# Shaping a minibinder for demethylmenaquinone methyltransferase

The target was a demethylmenaquinone methyltransferase from Nitrososphaeria, possibly just one domain of the protein.

Target sequence: MYLNDNQPPIILVLDDIHDMDMTMGVKLAQSFFNKNNSRSYDRLVKLATLGQDLIWKKKLVERVPKRSLVLEMACGTGILTSLLKQNYNKVYGIDLTFEYLYELGEKKIDIDSINGSAEFLPFQNGYFDCIVASYLPKYVDLKILVSECQRVLKKKGLLILHDFTYPKRLVYQLVWKIYFRIIKTLWRLDVRWANVFNGLDKLIINNHWDLKINSILESHGFVNIHRQYQTFETSAIISAFKDE

The starting design was a 64-residue minibinder: MLMYEKEFEKYAKESGDKKLEKDVKKIIAKNAGSNSELNRELVEYARKNGVLDPMRESFQKALK

A model of the two together, with the target as the first chain:
């Protein structure tokens, strides 16, 4: 019998549960992004978000210093990459899925790309001015991600994370649920995307990356945390600076 | 494009560590159909076996 009179070992047990969540997130990402849907991704994300994807990414890029050395994590097909290059940034991109990087290559963007894991970055300490990611936080262990970002960022370097969020206000939650019912219906017969939309809403509802990220950032020496919710709280852009 | 599969295999071969080379080849063979699972498993293997930092140095040279 574990008495619980001073049961903080539970904290250590709960950290083990975190490892299980990371494994599930990566498996979901693997099932969602593959060779069957890489060619249709750009059109799909535009239609499914009702054009909001580009608006959110433009807001993200507004925060990126011009002419800086940038790491783009989960760069995918290069939608955000294209925007970063318009500001004369030097960009390294990393993505887990080879077929998405292939589509990026077809765009002929001047970027150095890496097929690898954002949870292990192949760069020396203090290398980047800015790190950005769109649609990544829900798939990864945030502690591992933030630790690697902190390591490769220069002093006073900027980290910007963007992903879907589950709205906080009840009215927005109802609209969000209607939205997801519509997109599941519209793509119910599309073998490339039906699996994604059938799983994406539960992932967003249960992930809470936007609620968890502040304490993780603070514990890794990030300061000046800025949080901006978009489009009725259906996504968030959260940024922070690496302390001196 | 740098690919973790190719760079990890190169590192293992050049290291002279036959166990490392054997294990890396097994991981690559096991995951031949899933590039994203391959990348994840290679990183986990490197973490568990204490070769994460030397691998990072090797990968960074390949990028330069």
């Amino acid at each position: 019998m574990y008495l619980n009179d001073n049961q903080p070992p539970i904290i250590l047990v709960l950290d083990d549960i975190h490892d299980m969540d990371m494994t599930m997130g990566v498996k979901l990402a693997q099932s969602f992004f593959n060779k069957n849907n890489s060619r249709s991704y750009d059109r799909l994300v535009k239609l499914a978000t009702l054009g909001q994807d580009l608006i959110w990414k433009k807001k993200l890029v507004e925060r990126v210093p011009k002419r800086s050395l940038v790491l783009e994590m989960a760069c995918g097909t290069g939608i955000l990459t294209s925007l970063l290059k318009q500001n004369y940034n030097k960009v390294y991109g990393i993505d887990l899925t080879f077929e998405y990087l292939y589509e990026l290559g077809e765009k002929k963007i001047d970027i150095d790309s890496i097929n690898g894991s954002a949870e292990f970055l192949p760069f020396q300490n203090g290398y980047f001015d800015c790190i950005v990611a769109s649609y990544l936080p829900k798939y990864v262990d945030l502690k591992i991600l933030v630790s690697e970002c902190q390591r490769v960022l220069k002093k006073k370097g900027l980290l910007i994370l963007h992903d879907f969020t589950y709205p906080k206000r009840l009215v927005y939650q109802l609209v969000w649920k209607i939205y997801f019912r519509i997109i599941k219906t519209l793509w119910r017969l599309d073998v490339r995307w039906a699996n994604v939309f059938n799983g994406l809403d539960k992932l967003i509802i249960n992930n809470h990356w936007d609620l968890k990220i502040n304490s993780i950032l603070e514990s890794h020496g990030f300061v000046n945390i800025h949080r901006q919710y978009q489009t009725f709280e259906t996504s968030a852009i959260i940024s922070a600076f690496k302390d001196e | 494009m740098l690919m973790y599969e190719k760079e990890f295999e190169k590192y293992a071969k050049e290291s002279g560590d036959k166990k490392l080379e054997k294990d890396v080849k097994k991981i690559i063979a096991k995951n031949a159909g899933s590039n994203s699972e391959l990348n994840r498993e290679l990183v986990e293997y490197a973490r568990k076996n204490g070769v994460l930092d030397p691998m990072r140095e090797s990968f960074q040279k390949a990028l330069k």

The site on the target included a strand carrying Ser113, Ile114 and Asn115, the following loop through Phe120, Pro122, Phe123 and Gln124, and neighbouring residues such as Val26, Gln30, Leu96 and Phe98. Each candidate carried one or more replacements in the binder and was compared with the running best. All structures and outcomes here were computed rather than measured, so real binding may differ.

## Leu2Ala + Leu52Ala + Lys64Tyr

In the binder's opening loop, Leu2 rested against target Ile114 and formed backbone hydrogen bonds with Ser113 and Asn115. Leu52, in helix 4, touched target Phe120, while the terminal Lys64 had no lasting partner.

The candidate ranked about level with the start, which remained the running best. Ala2 kept the backbone bonds but lost Ile114, Ala52 still reached Phe120, and Tyr64 met target Tyr127. Losses and gains may have cancelled.

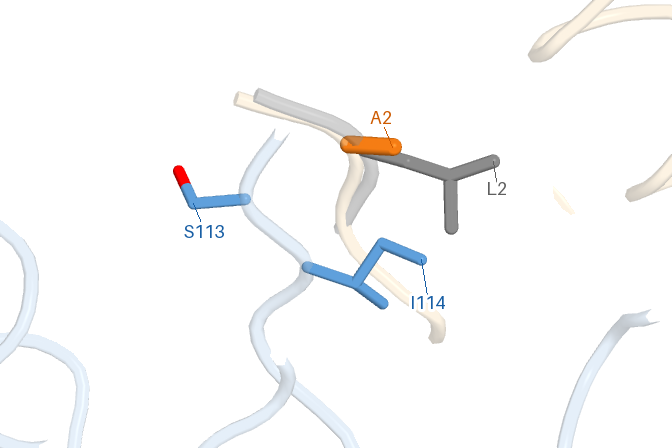
Leu2Ala is shown beside target Ser113 and Ile114, with the old side chain gray, the new one orange and target residues blue. Each close-up shows one of several predicted models, with close polar atoms joined by dashes; the discussion ignores those that don't recur across predictions.

## Glu44Met

Glu44, in the binder's helix 3, made no consistent contact with the target. Methionine left the ranking essentially unchanged and was not kept. It only grazed target Met20, probably burying too little surface to matter.

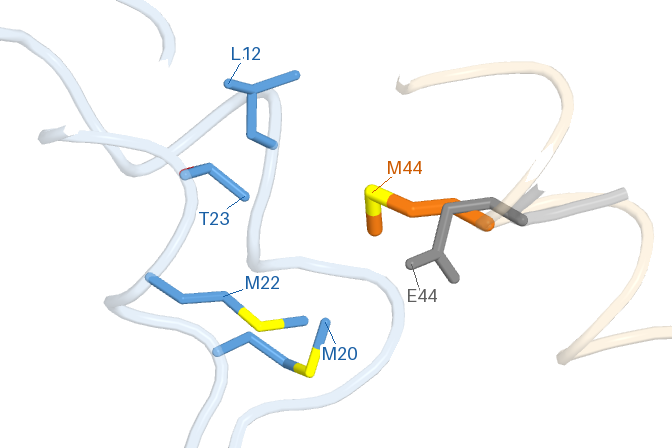
Glu44Met is shown with target Leu12, Met20, Met22 and Thr23.

## Leu2Ser

This replacement put a small polar side chain where binder Leu2 lay against target Ile114. The result was a far poorer predicted binder, and it was dropped.

It could not be placed reliably on the target. Alanine had been tolerated here, albeit alongside other replacements, so lost bulk alone seemed an unlikely explanation. A hydroxyl may have been unwelcome beside the nonpolar Ile114.

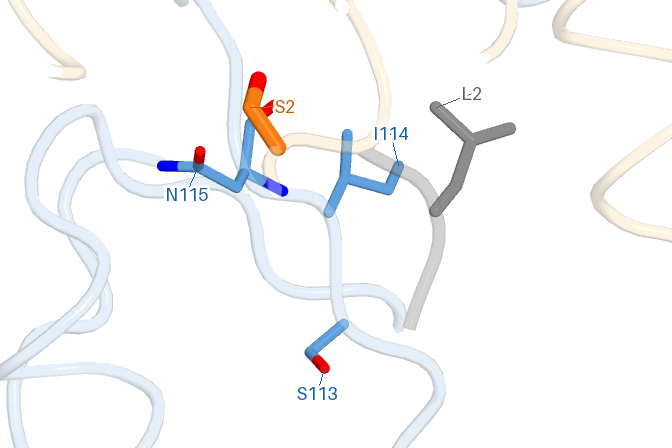
Leu2Ser, laid onto the earlier design's pose, is shown with target Ser113, Ile114 and Asn115.

## Gln60Ile

Gln60, in the binder's helix 4, lay against target Phe123 and Gln124 and hydrogen-bonded to the Gln124 backbone. With isoleucine, the candidate ranked far better and became the running best.

Ile60 kept both neighbours while giving up the hydrogen bond. A branched hydrocarbon probably suited the Phe123 ring better than an amide, which is costly to strip of water. Contacts shifted elsewhere too: binder Asn35 reached target Phe98, and binder Asn39 bonded to the backbone of target Leu96.

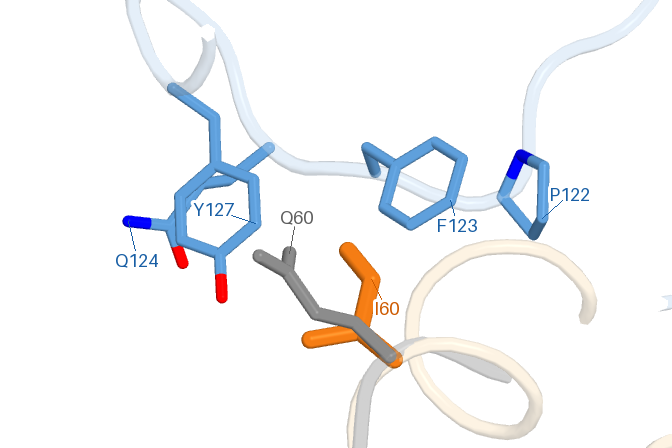
Gln60Ile is shown with target Pro122, Phe123, Gln124 and Tyr127.

## Leu52Glu

Binder Leu52 sat against the ring of target Phe120. Glutamate in its place ranked far worse, leaving the running best as it was.

No dependable binding arrangement emerged. Since the earlier candidate with Ala52 had held its ground, the likely trouble was a negative charge pressed against an aromatic face.

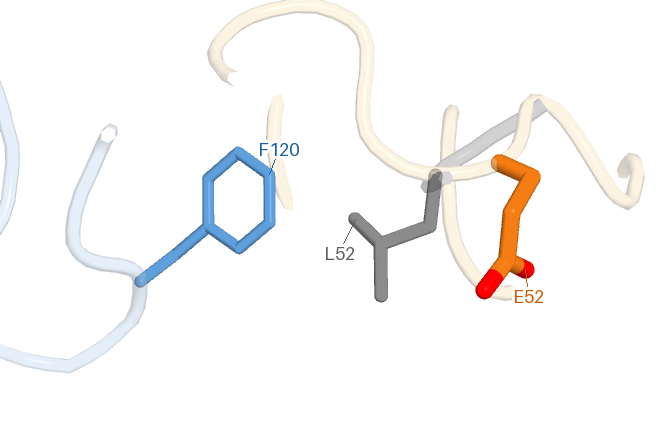
Leu52Glu, laid onto the earlier design's pose, is shown with target Phe120.

## Met3Leu + Arg40Met + Leu52Phe

In the running best, Met3 of the opening loop touched target Phe98 and Asn115. Arg40, in helix 3, touched target Val26 and formed a salt bridge with Glu119, while Leu52 met Phe120.

Together, the replacements gave a poorer predicted binder and were set aside. Leu3 and Phe52 kept their predecessors' partners, and Met40 lay against target Met22 and Val26 without the salt bridge. Losing that bridge or crowding Phe120 could have hurt, but no single replacement could be blamed.

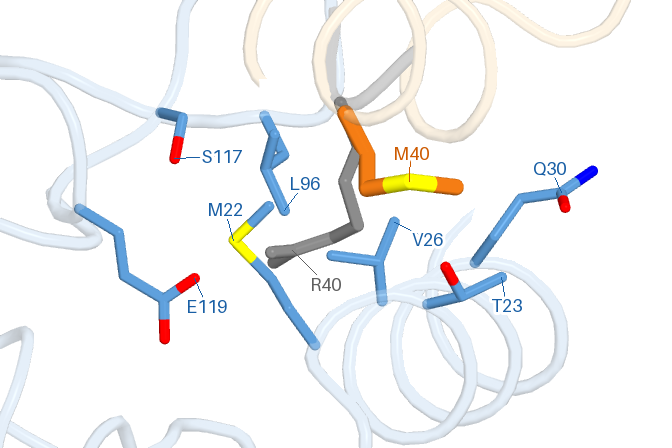
Arg40Met is shown with target Met22, Thr23, Val26, Gln30, Leu96, Ser117 and Glu119.

## Leu63Ala

Near the end of helix 4, binder Leu63 nestled among target Ile114, Pro122 and Phe123. Shortening it to alanine ranked worse, so leucine stayed.

Ala63 merely brushed target Tyr92 and Pro122. A methyl group was apparently too short to cover this hydrophobic patch.

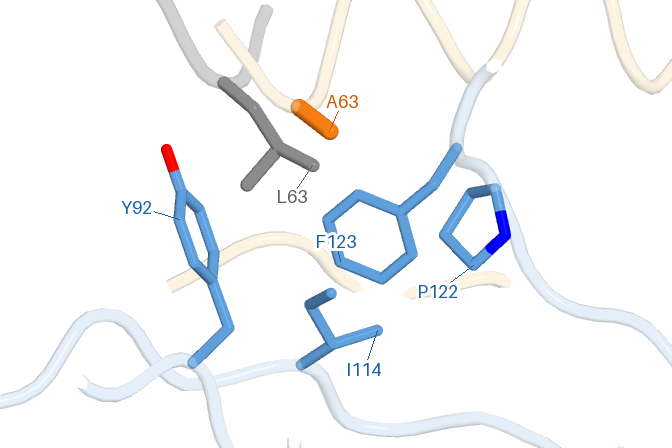
Leu63Ala is shown with target Tyr92, Ile114, Pro122 and Phe123.

## Leu2Phe

Here an aromatic ring replaced binder Leu2, which touched target Ile114 and paired with the backbone of Ser113 and Asn115. This candidate was a better predicted binder and took over as the running best.

Phe2 had the same partners, so the contacts alone did not explain the gain. The broader ring may have covered Ile114 more fully, consistent with a position that had tolerated alanine but not serine.

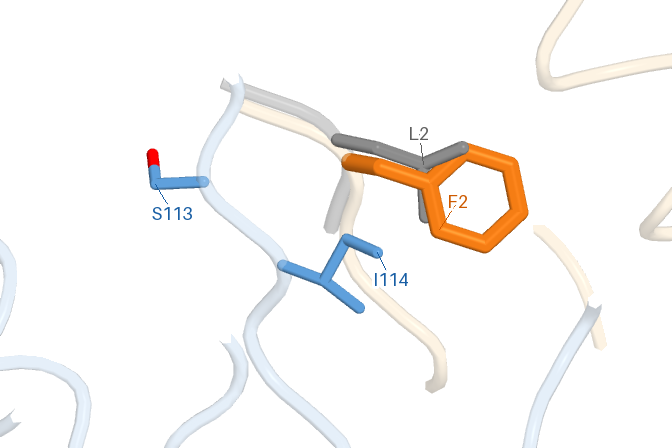
Leu2Phe is shown with target Ser113 and Ile114.

## Tyr4His

Tyr4, in the binder's helix 1, touched target Ile114 through Ser117, along with Phe120 and Pro122. Its backbone paired with Asn115, and it also hydrogen-bonded to the Phe120 backbone.

Histidine ranked far worse and was not carried forward. Its position on the target became uncertain. The smaller, more polar ring probably could neither fill tyrosine's space nor reach the Phe120 backbone.

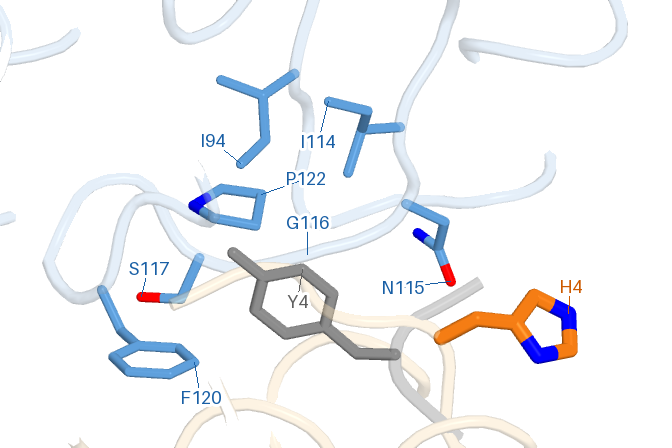
Tyr4His, laid onto the earlier design's pose, is shown with target Ile94, Ile114, Asn115, Gly116, Ser117, Phe120 and Pro122.

## Met3Ile

Binder Met3 leaned on target Phe98. Isoleucine made no real difference to the ranking, and methionine stayed. Ile3 only skimmed Phe98 and Asn115, suggesting that close contact from this side chain mattered little.

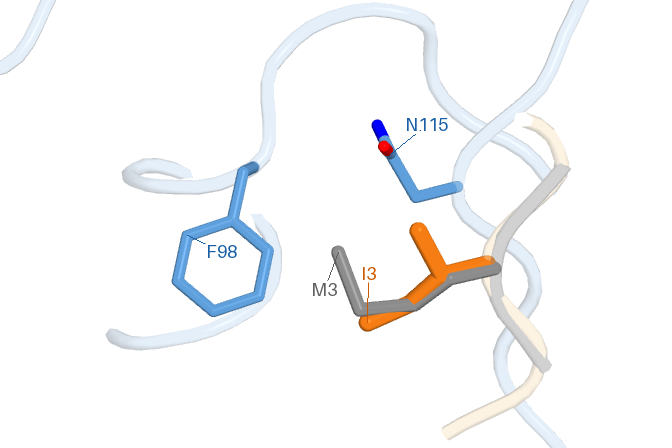
Met3Ile is shown with target Phe98 and Asn115.

## Ser36Ile + Arg40Asn + Ile60Tyr

In the binder's helix 3, Ser36 touched target Leu96 and bonded to its backbone, while Arg40 now bonded to Thr23 and touched Thr23 and Val26. Binder Ile60 lay against Phe123 and Gln124.

This was a far poorer predicted binder, and none of it was kept. Ile36 touched target Gln30 and Leu96 but had no hydroxyl for bonding, and Asn40 retained only Val26. Tyr60 spread onto Pro122 and Tyr127, while binder Asn39 lost its bond to Asn115. Lost hydrogen bonds or an oversized Tyr60 might have been responsible, but the effects could not be separated.

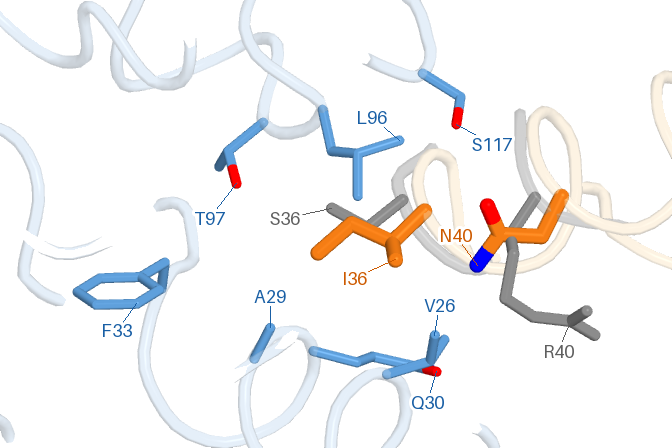
Ser36Ile and Arg40Asn are shown with target Val26, Ala29, Gln30, Phe33, Leu96, Thr97 and Ser117.

## Arg40Leu + Val43Ile + Glu44Ala

These replacements all lay in helix 3. Arg40 contacted target Thr23 and Val26, Val43 touched Phe120, and Glu44 now sat near the like-charged target Glu119.

The combination ranked better and became the running best. Leu40 lay against Val26 and Leu96, Ile43 stayed on Phe120, and Ala44 had no regular partner. A snugger hydrophobic fit and relief of charge repulsion were both plausible, although neither was isolated. Nonpolar character at position 40 was no guarantee, as the candidate carrying Met40 had shown.

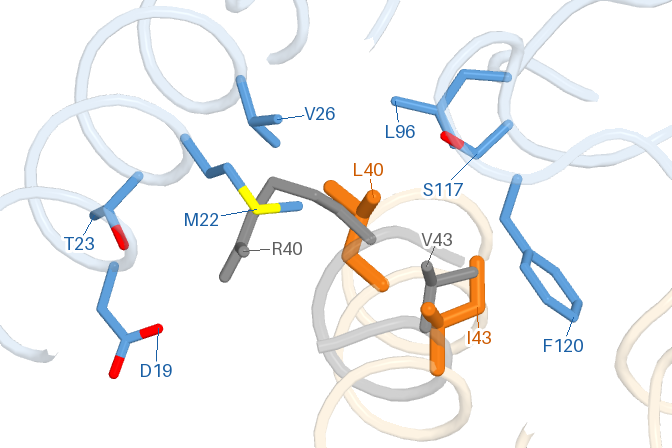
Arg40Leu and Val43Ile are shown with target Asp19, Met22, Thr23, Val26, Leu96, Ser117 and Phe120.

## Ala32Lys

Ala32 lay in a binder loop without a stable target contact. The lysine candidate ranked about the same and was not adopted. Lys32 found no partner either, presumably leaving its charge in solvent.

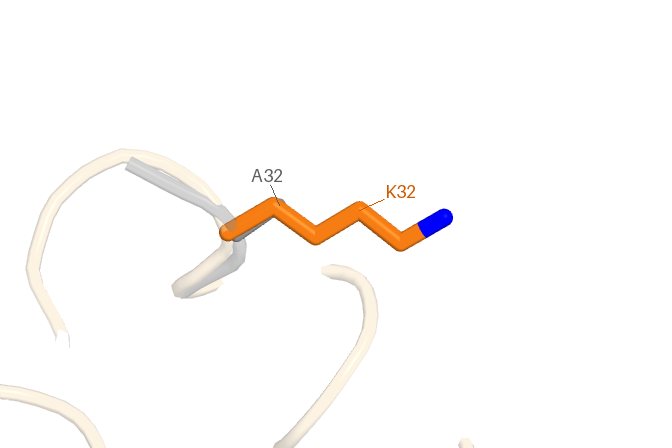
Ala32Lys is shown with no target residue close enough to be drawn.

## Leu20Ile + Ala32Lys + Glu41Lys

Leu20 in helix 2, Ala32 in the loop and Glu41 in helix 3 all lacked persistent target contacts. Again the ranking hardly moved, and the running best stood. Only Lys41 reached the target, at Met20, and this peripheral contact seemed to add little.

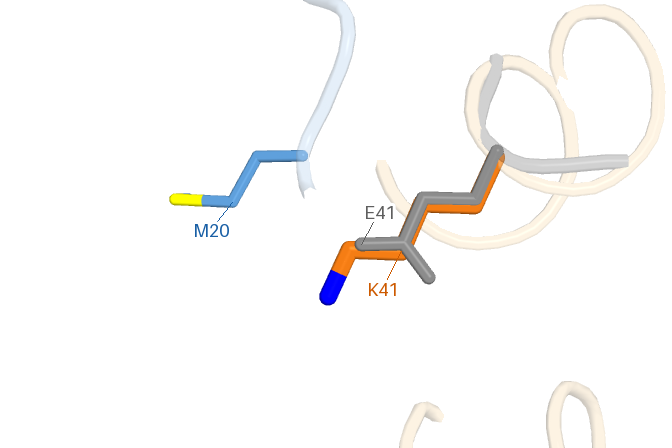
Glu41Lys is shown with target Met20.

## Ser36Ala + Ile43Val + Ile60Gln

Binder Ser36 now hydrogen-bonded to target Gln30 and touched Gln30 and Leu96. Ile43 met Phe120, and Ile60 met Phe123 and Gln124. The replacements removed the serine's hydroxyl and restored the starting residues at 43 and 60.

The candidate ranked far worse and was discarded. Ala36 kept its neighbours but lost the hydrogen bond, Val43 still touched Phe120, and Gln60 bonded to the Phe123 backbone. Given the earlier result for Gln60Ile alone, its reversal probably contributed, though the other replacements may have too.

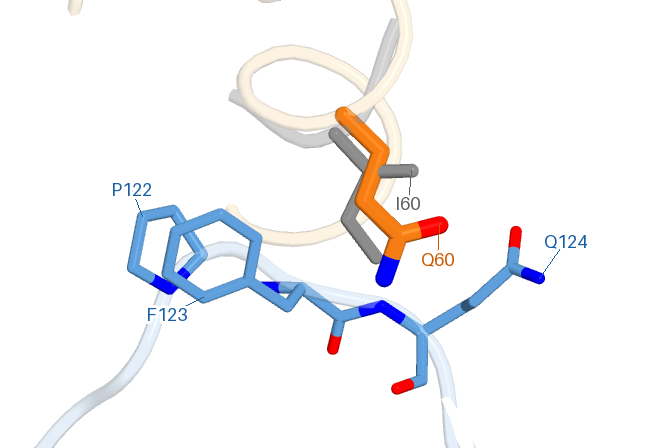
Ile60Gln is shown with target Pro122, Phe123 and Gln124.

## The resulting design

The overall best carried Leu2Phe + Arg40Leu + Val43Ile + Glu44Ala + Gln60Ile. It ranked far better than the start, and its interface was predicted with confidence.

Final sequence: MFMYEKEFEKYAKESGDKKLEKDVKKIIAKNAGSNSELNLELIAYARKNGVLDPMRESFIKALK

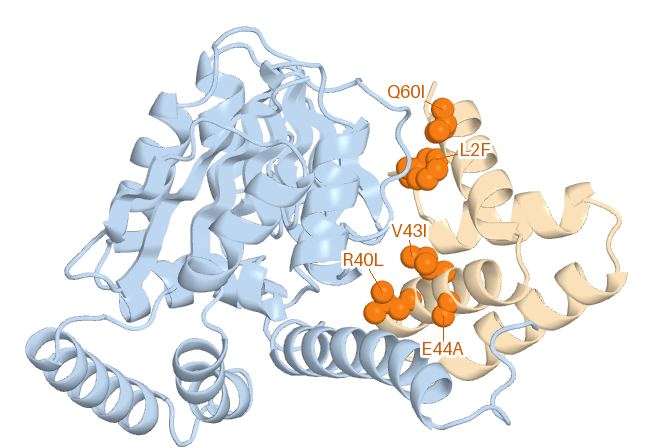
The whole final complex is shown with the target pale blue, the binder pale orange and side chains that differ from the start as orange spheres.

## What the target wanted

The predictions favored backbone pairing between binder positions 2 and 4 and the target strand at Ser113 and Asn115. Position 2 did best with a large nonpolar ring against Ile114, and position 4 with tyrosine reaching the Phe120 backbone.

Along the target loop, they favored hydrophobic side chains: isoleucine at binder position 60 against Phe123, leucine at 63 across Ile114, Pro122 and Phe123, and an uncharged residue such as leucine at 52 against Phe120. Leu40, Ile43 and Ala44 were favored as a group. Binder Ser36 bonded to target Gln30, and binder Arg56 formed a salt bridge with target Glu148, but neither was tested alone.

The choices to avoid were serine at 2, histidine at 4, glutamate at 52, glutamine at 60 and alanine at 63. Replacements at the rim or away from the interface brought little predicted benefit.